# Reshaping an antibody against an Aeropyrum C2H2-type domain

The surface this antibody covered on its target, a C2H2-type domain-containing protein from Aeropyrum, was a cysteine-bearing loop and the helices beside it. It offered exposed backbone, a hydrophobic patch and several positively charged side chains. Every structure and every effect on binding described here was computed, not measured.

The target: MAGSSIAARVARMAAFGEGLEEGDLSPHLAYAAAQVADLLKWETGVCPFCGRRLQSRRGYYIHLVRVHSGDIARLVDRVAERGASRRGL

The starting antibody Fv: VH: QVQLQQSGAELVRPGTSVKISCKASGYTFTNYIIGWVKQRPGHGLEWIGDIYPGDGDTNYNEKFKGKATLTADTSSSTAYMQLSSLTSEDSAVYFCATLDSFNDYWGQGTTLTVSS VL: DIQMTQSSSSFSVSLGDRTTITCKASEDISNGLAWFQQKPGNAPRLLISGKNFRATGVPSRFSGSGSGKDYTLSITSLQTEDVATYYCQQYLSTSRTFGGGTKLEIK

Folding the sequences together gives this model.
């Protein structure tokens, strides 16, 4: 039961179109994760982080998790912070 | 600080070859492609190809197959493009870039002049 | 190869106005499209890729839209630093191709 990182969850959503299960994430993080997964959604096979062309959804998922977990986590945090920032202005 | 530093300008004769270098620093060289772009005056931008230094995988624009050869040396974090059988049509500025949709970084450009 | 057509090679725009730049692909590219900005003497700079993914540091006044074969870059409230040439690029195929470019000038 080692938890799925938020990066692994987003990568599954992006590669396979999986939805979030209720209670997996706080509402704020769930929203940010969904927004990031939509930006990373498999359409062309090209990784938006590095430009690498992947030939399958499974290869894309593995690539995102193994190479870009840090990038995904940072992007989720950025989206979550924008929501908080708007309220602070 | 991410930087791509290209080799200097080249003046060469037709029929020869040239090798342009692109030295990367400030990021994990093996995790991102290096793409190469050609720009001739009045002709806009042309994508040549890219290499993924992590495994050496390449993709070429069909127009440049046989003209350009892309390699990478992970020990020096340097990508190379060799252009062969040079003609005046190869005179251009050539850019390397690490093409991340979130953060792009480009070399300064290398001017190639092919003159008889 | 997939051809990318930018029908306007140049046009003039007033500061503060909204403007759009169009790009048409010869076949459906499924949002495998990027927009680049280039100023004279400089390398290109990525603005937007995919559906509407804005690159880091690109102002929110830049946005992309479109689907299929027809794509648009929008600039709201044009600023002086936005004077440049804009290129679309399809990256759906391994033989990526750029449009011919559209130069924005200030009236």
């Amino acid at each position: 039961m080692a938890g799925s990182s938020i990066a692994a969850r987003v990568a599954r959503m992006a590669a396979f179109g999986e939805g979030l299960e209720e209670g997996d994430l706080s509402p704020h993080l769930a929203y940010a994760a969904a927004q990031v997964a939509d930006l990373l959604k498999w359409e062309t096979g090209v990784c938006p982080f590095c430009g690498r062309r992947l030939q399958s959804r499974r290869g894309y998922y593995i690539h995102l998790v193994r190479v870009h977990s840090g990038d995904i986590a940072r992007l989720v945090d950025r989206v979550a912070e924008r929501g908080a920032s708007r309220r602070g202005l | 600080q991410v930087q791509l530093q290209q080799s200097g300008a080249e003046l060469v004769r037709p029929g020869t070859s040239v090798k342009i270098s692109c030295k990367a620093s400030g990021y994990t060289f093996t995790n991102y492609i290096i793409g190469w772009v050609k720009q001739r005056p009045g002709h806009g931008l042309e994508w040549i190809g890219d290499i993924y230094p992590g495994d050496g995988d390449t993709n070429y624009n069909e127009k440049f197959k046989g003209k350009a050869t892309l390699t990478a040396d992970t020990s020096s974090s340097t990508a190379y493009m060799q252009l062969s059988s040079l003609t005046s049509e190869d005179s251009a500025v050539y850019f390397c870039a690490t093409l991340d949709s979130f953060n792009d970084y480009w070399g300064q450009g290398t001017t190639l002049t092919v003159s008889s | 190869d997939i051809q990318m057509t930018q029908s306007s090679s140049s046009f003039s725009v007033s500061l503060g106005d909204r403007t759009t730049i169009t790009c048409k692909a010869s076949e459906d590219i499924s949002n495998g499209l990027a927009w680049f900005q280039q100023k004279p003497g400089n390398a290109p700079r990525l603005l937007i890729s995919g559906k509407n993914f804005r690159a880091t540091g690109v102002p929110s006044r830049f946005s992309g839209s479109g689907s299929g074969k027809d794509y648009t870059l929008s600039i709201t409230s044009l600023q002086t630093e936005d004077v440049a040439t804009y290129y679309c690029q399809q990256y759906l195929s391994t033989s990526r191709t750029f449009g011919g470019g559209t130069k924005l000038e200030i009236k």

Residues are numbered sequentially along each chain, not by an antibody scheme. Each step was compared with the reference, the best design up to that point.

## Step 1: Both ends of the CDR-H3 tip

Heavy-chain Leu99 to Gln and Phe102 to Met came out behind in the prediction. Leu99 had only grazed the target, while Phe102 had rested on its Leu40, Pro48, Phe49 and Leu75. Losing that ring may have mattered, but the variant could not be placed reliably enough to tell.

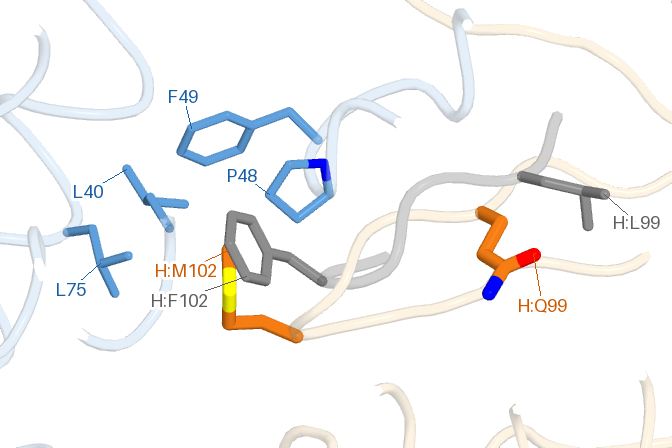
Heavy-chain Leu99 to Gln and Phe102 to Met near target Leu40, Pro48, Phe49 and Leu75, with old side chains gray, new ones orange and target residues blue. Here and below, any dashes link polar atoms that lie close in one sampled model; the text counts only contacts that most of the models share.

## Step 2: Beside neighboring arginines

With heavy-chain Tyr52 to Gln and light-chain Arg96 to Asp, the design came out behind in the prediction. Tyr52 had lain against target Arg52, and Arg96 had sat near the like-charged target Arg53. An acid there looked attractive on paper, but no dependable complex emerged to show a salt bridge.

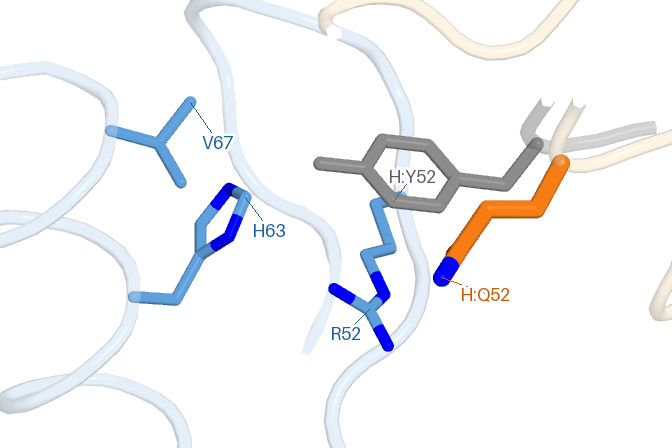
Heavy-chain Tyr52 to Gln, overlaid on the earlier pose, with target Arg52, His63 and Val67.

## Step 3: Along the loop backbone

The prediction put heavy-chain Ile33 to Asp and Ser101 to Leu behind. Ile33 had made a backbone hydrogen bond with target Cys50 and leaned on Gly51 and Arg52, while Ser101 had hydrogen-bonded to target Pro48. The new arrangement was uncertain, though burying an acid at position 33 could have been costly.

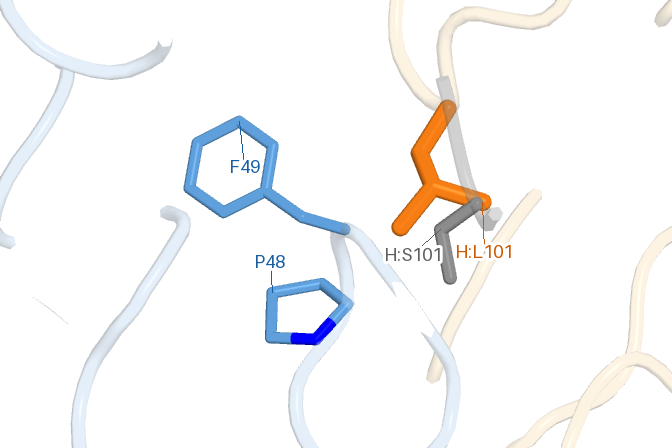
Heavy-chain Ser101 to Leu beside target Pro48 and Phe49.

## Step 4: CDR-H3 and CDR-L3

Heavy-chain Asp100 to Ser and Ser101 to Leu, with light-chain Ser93 to Gly, came out ahead in the prediction and became the reference. Asp100 had simply rested on target Phe49, whereas Ser100 also touched Cys50 and hydrogen-bonded to the Pro48 backbone. Leu101 kept its backbone bond to target Pro48 and reached Val46, and Gly93 retained the backbone bond to target Arg53.

Elsewhere, heavy-chain Phe102 picked up target Leu39, and light-chain Lys51 no longer crowded target Lys41. Uncharged side chains plausibly suited this greasy stretch of loop, although no single replacement could be credited.

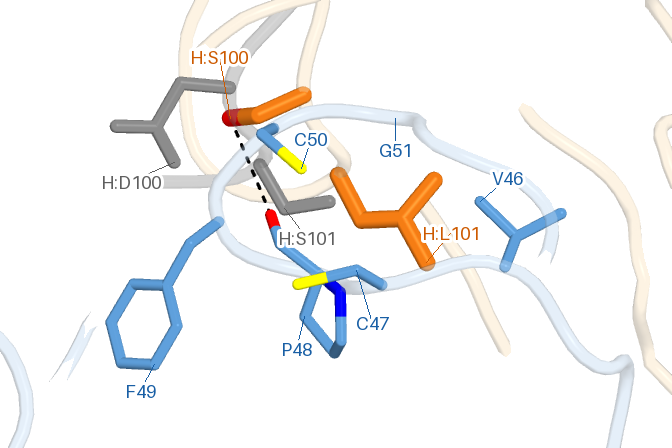
Heavy-chain Asp100 to Ser and Ser101 to Leu against the target loop from Val46 to Gly51.

## Step 5: Across the heavy-chain loops

Heavy-chain Ile33 to Asp, Tyr52 to Gln, Ser100 to Asp and Phe102 to Leu fell far behind in the prediction. The old residues had together covered the target loop from Pro48 to Arg52, plus Leu39 and Leu40. The variant found no convincing position, perhaps because it added acids while removing aromatic surface.

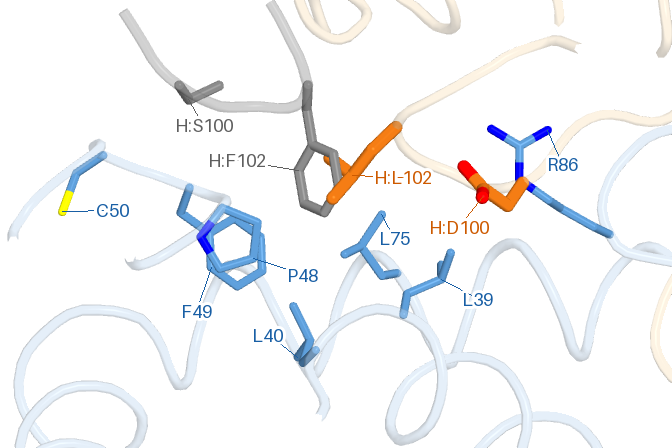
Heavy-chain Ser100 to Asp and Phe102 to Leu near target Leu39, Pro48, Phe49 and Leu75.

## Step 6: Heavy-chain positions 33 and 99

Heavy-chain Ile33 to Arg and Leu99 to Gln moved ahead in the prediction, and both were kept. Arg33 preserved the backbone bond with target Cys50 and added a hydrogen bond to the Gly51 backbone, despite lying near the positive Arg53. Gln99, like the leucine, scarcely reached the target.

The antibody also shifted. Heavy-chain Asp55 lost its salt bridge with target Arg52, and heavy-chain Asn31 and Tyr32 left target Val67 and Phe49, respectively. In exchange, heavy-chain Asp57 formed a salt bridge with target Arg53 and heavy-chain Asn59 hydrogen-bonded to it, which may have offset the repulsion.

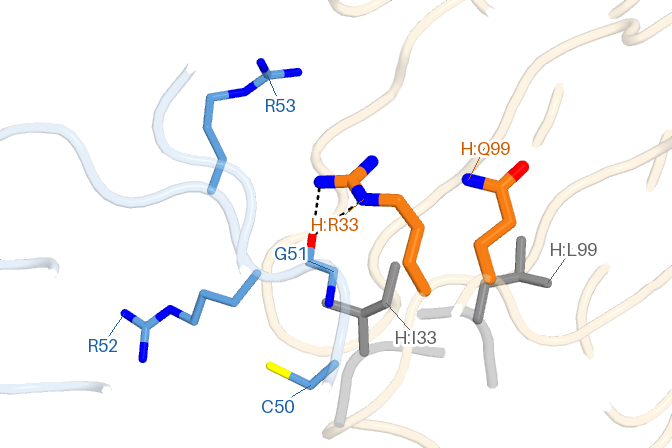
Heavy-chain Ile33 to Arg and Leu99 to Gln beside target Cys50, Gly51, Arg52 and Arg53.

## Step 7: CDR-L2 and the helices

Light-chain Gly50 to Asp, Phe53 to Ala and Thr56 to Ile came out far behind in the prediction. Phe53 had covered target Leu39, Gly50 had skimmed the same leucine, and Thr56 had brushed target Arg78. No trustworthy structure resulted, but less cover and a new charge may both have suited Leu39 poorly.

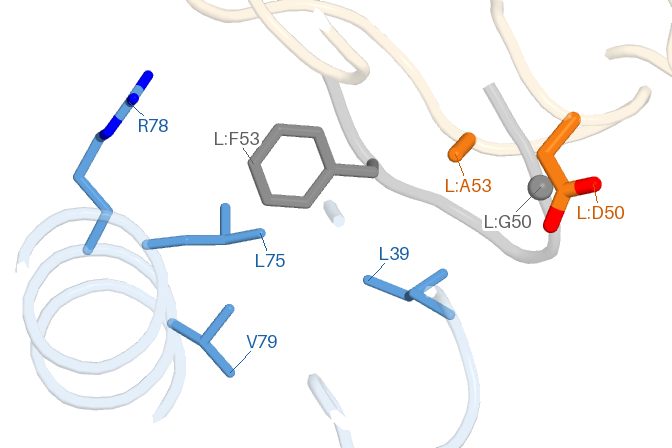
Light-chain Gly50 to Asp and Phe53 to Ala near target Leu39, Leu75, Arg78 and Val79.

## Step 8: Scattered sites in both chains

Combining heavy-chain Asn31 to Met and Asp57 to Tyr with light-chain Ser49 to Gly and Tyr91 to Gly left the design far behind in the prediction. Only Asp57 had made a substantial contact, its salt bridge with target Arg53, which tyrosine cannot form. The glycines might also have loosened the antibody, but its placement was too doubtful to separate these effects.

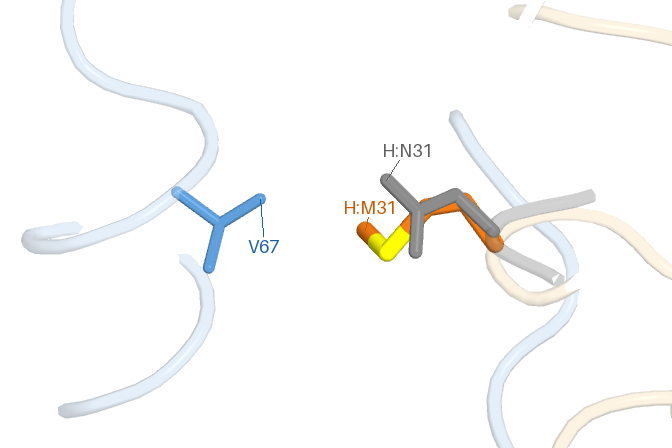
Heavy-chain Asn31 to Met, overlaid on the earlier pose, near target Val67.

## Step 9: CDR-L1

Light-chain Ser30 to Lys and Asn31 to Tyr landed far behind in the prediction. Ser30 had made a backbone hydrogen bond to target Lys41, whereas Lys30 held no lasting contact, possibly because the lysines repelled each other. Neither asparagine nor tyrosine engaged the target steadily at position 31.

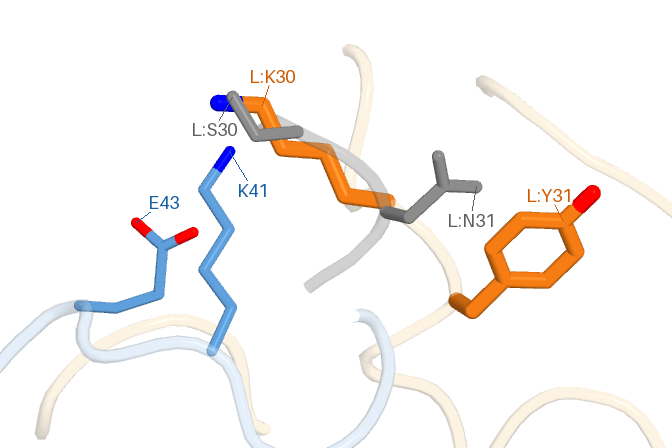
Light-chain Ser30 to Lys and Asn31 to Tyr near target Lys41 and Glu43.

## Step 10: The edges of CDR-H2 and CDR-L2

Heavy-chain Thr58 to Ile and light-chain Arg54 to Leu came out ahead in the prediction, giving a new reference. Arg54 had faced the like charges of target Arg82 and Arg86. Leu54 kept the backbone bond to target Arg78 and lay against Arg82, which gained hydrogen bonds from light-chain Asn52 and the backbone of light-chain Phe62.

Ile58 gave up a faint contact with target Arg53. Relief of repulsion was therefore the likelier explanation, though the replacements were never tested apart.

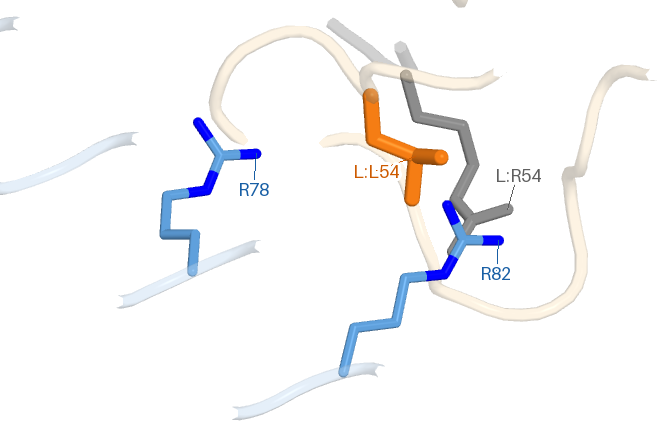
Light-chain Arg54 to Leu beside target Arg78 and Arg82.

## Step 11: A charge reversal in CDR-H1

The prediction placed heavy-chain Arg33 to Glu with light-chain Tyr91 to Leu far behind. Tyr91 had hardly met target Leu39, but Arg33 had bonded to the target backbone at Cys50 and Gly51. Glutamate might complement target Arg53, yet its side chain cannot donate a hydrogen bond to a backbone carbonyl. With the complex unresolved, that remained a possible cause only.

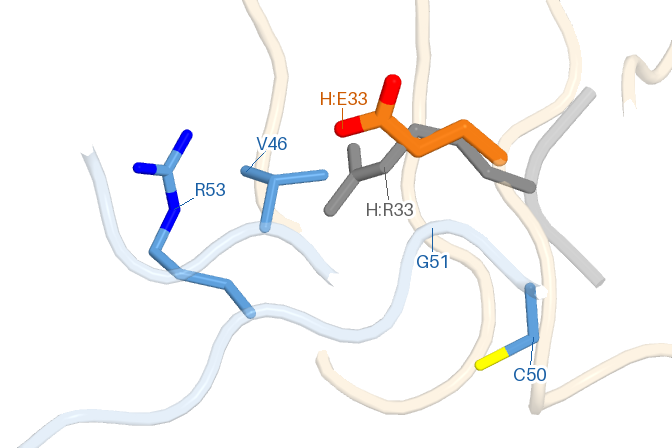
Heavy-chain Arg33 to Glu, overlaid on the earlier pose, with target Val46, Cys50, Gly51 and Arg53.

## Step 12: Around the hydrophobic patch

Heavy-chain Asn31 to Tyr and Leu101 to Val, with light-chain Ser30 to Thr and Phe53 to Arg, came out far behind in the prediction. Leu101 and Ser30 had made backbone bonds to target Pro48 and Lys41, while Asn31 was peripheral. Phe53 had spread over target Gln35, Val36, Leu39 and Val79. Arginine seemed a poor match for that largely nonpolar surface, but no clear binding mode was available to check.

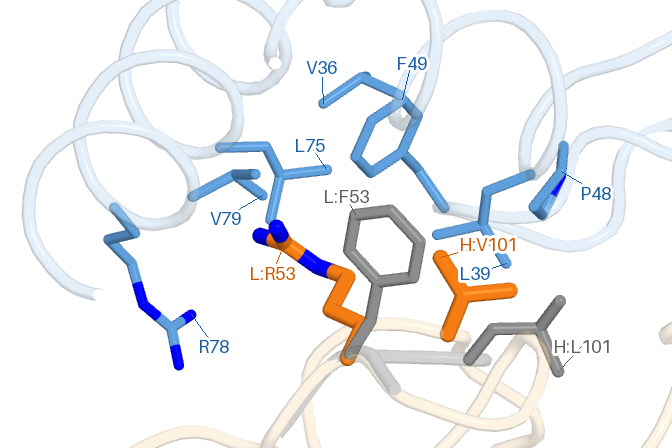
Light-chain Phe53 to Arg and heavy-chain Leu101 to Val, overlaid on the earlier pose, near target Val36, Leu39, Pro48, Phe49 and Val79.

## Step 13: Heavy-chain positions 32 and 102

Heavy-chain Tyr32 to Pro and Phe102 to Ile slipped behind in the prediction. Pro32 still touched target Cys50, while Ile102 kept target Phe49 and Leu75 but lost Leu39, Leu40 and Pro48. Despite some new packing elsewhere, heavy-chain Arg33, Ser100 and Leu101 lost their hydrogen bonds to the target backbone at Cys50, Phe49 and Pro48. The rigid proline or the branched isoleucine may have distorted the loops.

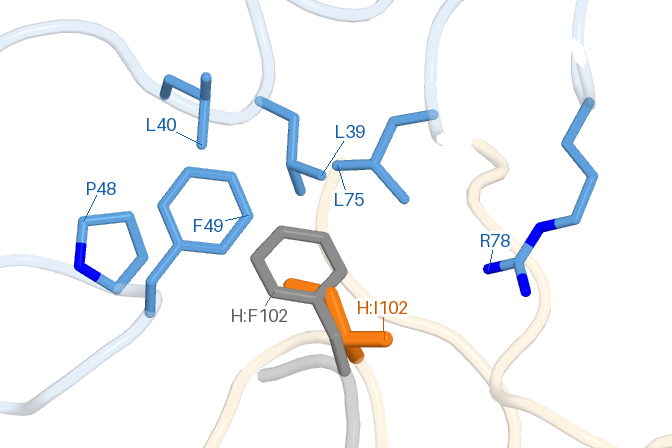
Heavy-chain Phe102 to Ile among target Leu39, Leu40, Pro48, Phe49 and Leu75.

## Step 14: The heavy-chain face

Heavy-chain Asn31 to Asp, Tyr52 to Ile, Ser100 to Arg and Phe102 to Tyr ended up far behind in the prediction. Tyr52 had covered target Gly51 and Arg52, Ser100 had bonded to the target Phe49 backbone, and Phe102 had occupied the hydrophobic patch. The variant's position was unreliable; a bulky arginine or an added hydroxyl might have been hard to accommodate.

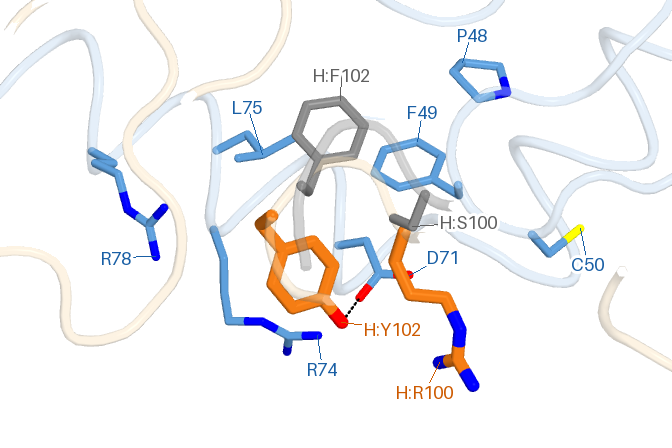
Heavy-chain Ser100 to Arg and Phe102 to Tyr near target Pro48, Phe49, Asp71, Arg74 and Leu75.

## Step 15: The phenylalanines

Heavy-chain Phe102 to Met, with light-chain Phe53 to Val, Thr56 to Ile and Gly93 back to Ser, came out ahead in the prediction and was carried forward. Met102 held only target Phe49 and Leu75, and Val53 only target Leu39. Ile56 and Ser93 remained marginal.

The contacts shrank, so they did not explain the gain. Met102 had also appeared in step 1 and Ile56 in step 7, a reminder that a losing combination does not condemn each member.

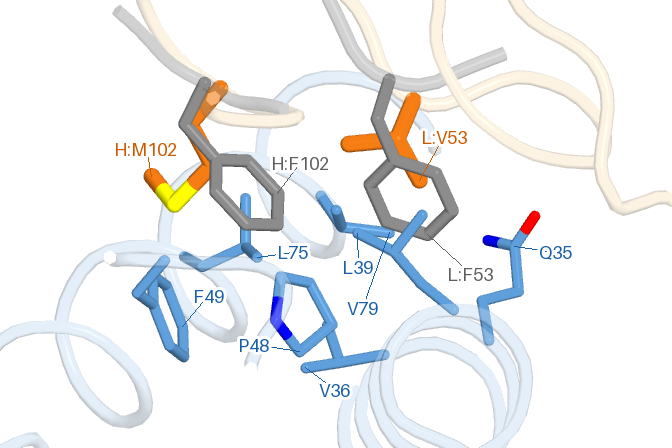
Heavy-chain Phe102 to Met and light-chain Phe53 to Val near target Val36, Leu39, Phe49 and Leu75.

## Step 16: CDR-H1 and CDR-L2

With heavy-chain Arg33 to Leu and light-chain Val53 to Trp and Leu54 to Glu, the design dropped far behind in the prediction. Leu33 kept the backbone bond with target Cys50 but lost the bond to Gly51. Trp53 still touched only target Leu39, and Glu54 traded target Arg78 and Arg82 for a salt bridge with Arg87.

The antibody shifted, regaining the contacts lost in step 6 while heavy-chain Asp57 and Asn59 released target Arg53. This suggested that Arg33 helped set the antibody's orientation.

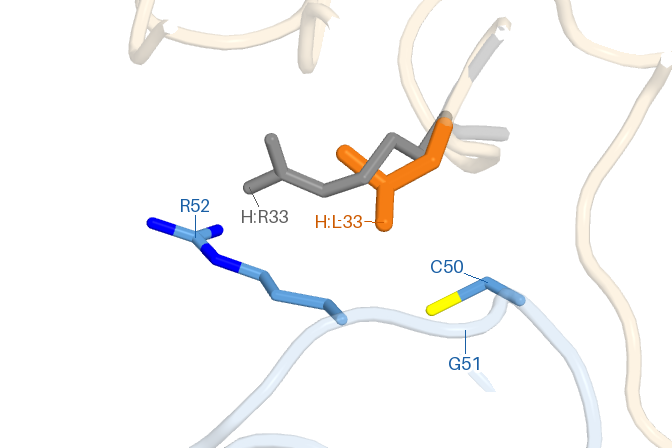
Heavy-chain Arg33 to Leu, with the old binder overlaid on the new pose, beside target Cys50, Gly51 and Arg52.

## Step 17: Heavy-chain positions 32 and 101

Heavy-chain Tyr32 to Gln and Leu101 to Val came out ahead in the prediction, and both stayed. Gln32 kept the contact with target Cys50 and added a hydrogen bond to the Phe49 backbone. Val101 retained target Leu39 and the backbone bond with Pro48 while also meeting Phe49. Heavy-chain Met102 reached target Asp71, and light-chain Asn31 hydrogen-bonded to target Asp38. The smaller side chains may have allowed a closer fit.

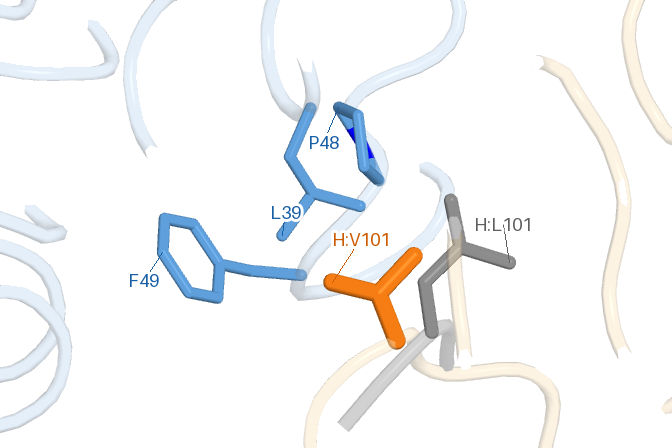
Heavy-chain Leu101 to Val against target Leu39, Pro48 and Phe49.

## What the target wants

The step 17 design was the best overall, far ahead of the start in the prediction and with a confidently modelled interface.

Its sequence: VH: QVQLQQSGAELVRPGTSVKISCKASGYTFTNQRIGWVKQRPGHGLEWIGDIYPGDGDINYNEKFKGKATLTADTSSSTAYMQLSSLTSEDSAVYFCATQSVMNDYWGQGTTLTVSS VL: DIQMTQSSSSFSVSLGDRTTITCKASEDISNGLAWFQQKPGNAPRLLISGKNVLAIGVPSRFSGSGSGKDYTLSITSLQTEDVATYYCQQYLSTSRTFGGGTKLEIK

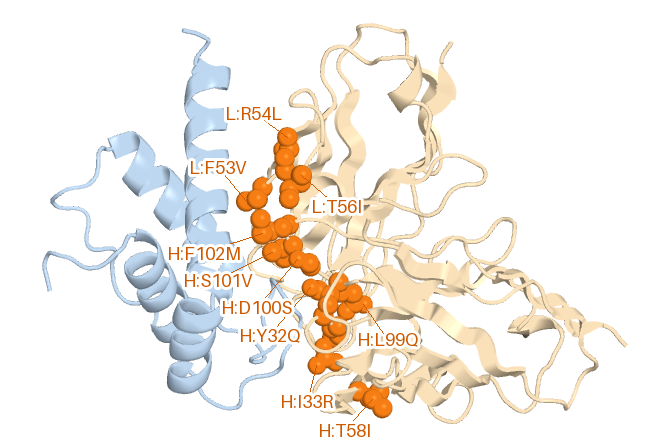
The final complex, with the target pale blue, the binder pale orange and side chains that differ from the start as orange spheres.

The predictions favored hydrogen bonds to the target backbone from Pro48 to Gly51, supplied by heavy-chain Gln32, Arg33, Ser100 and Val101. Beside them, heavy-chain Tyr52 covered target Gly51 and Arg52, while heavy-chain Asp57 and Asn59 held target Arg53.

Over target Leu39 and Phe49, they favored moderately sized hydrophobic side chains: heavy-chain Val101 and Met102, and light-chain Val53. Near target Arg78 and Arg82 they preferred a neutral leucine at light-chain 54, and near target Lys41 and Asp38 the small, polar light-chain Ser30 and Asn31.

Because replacements always came in groups, the warnings are tentative. The predictions disfavored designs with an acid at heavy-chain 33, a charge at heavy-chain 100 or light-chain 53 or 54, proline at heavy-chain 32, or the loss of heavy-chain Tyr52. Above all, they favored keeping the grip on the target's loop backbone.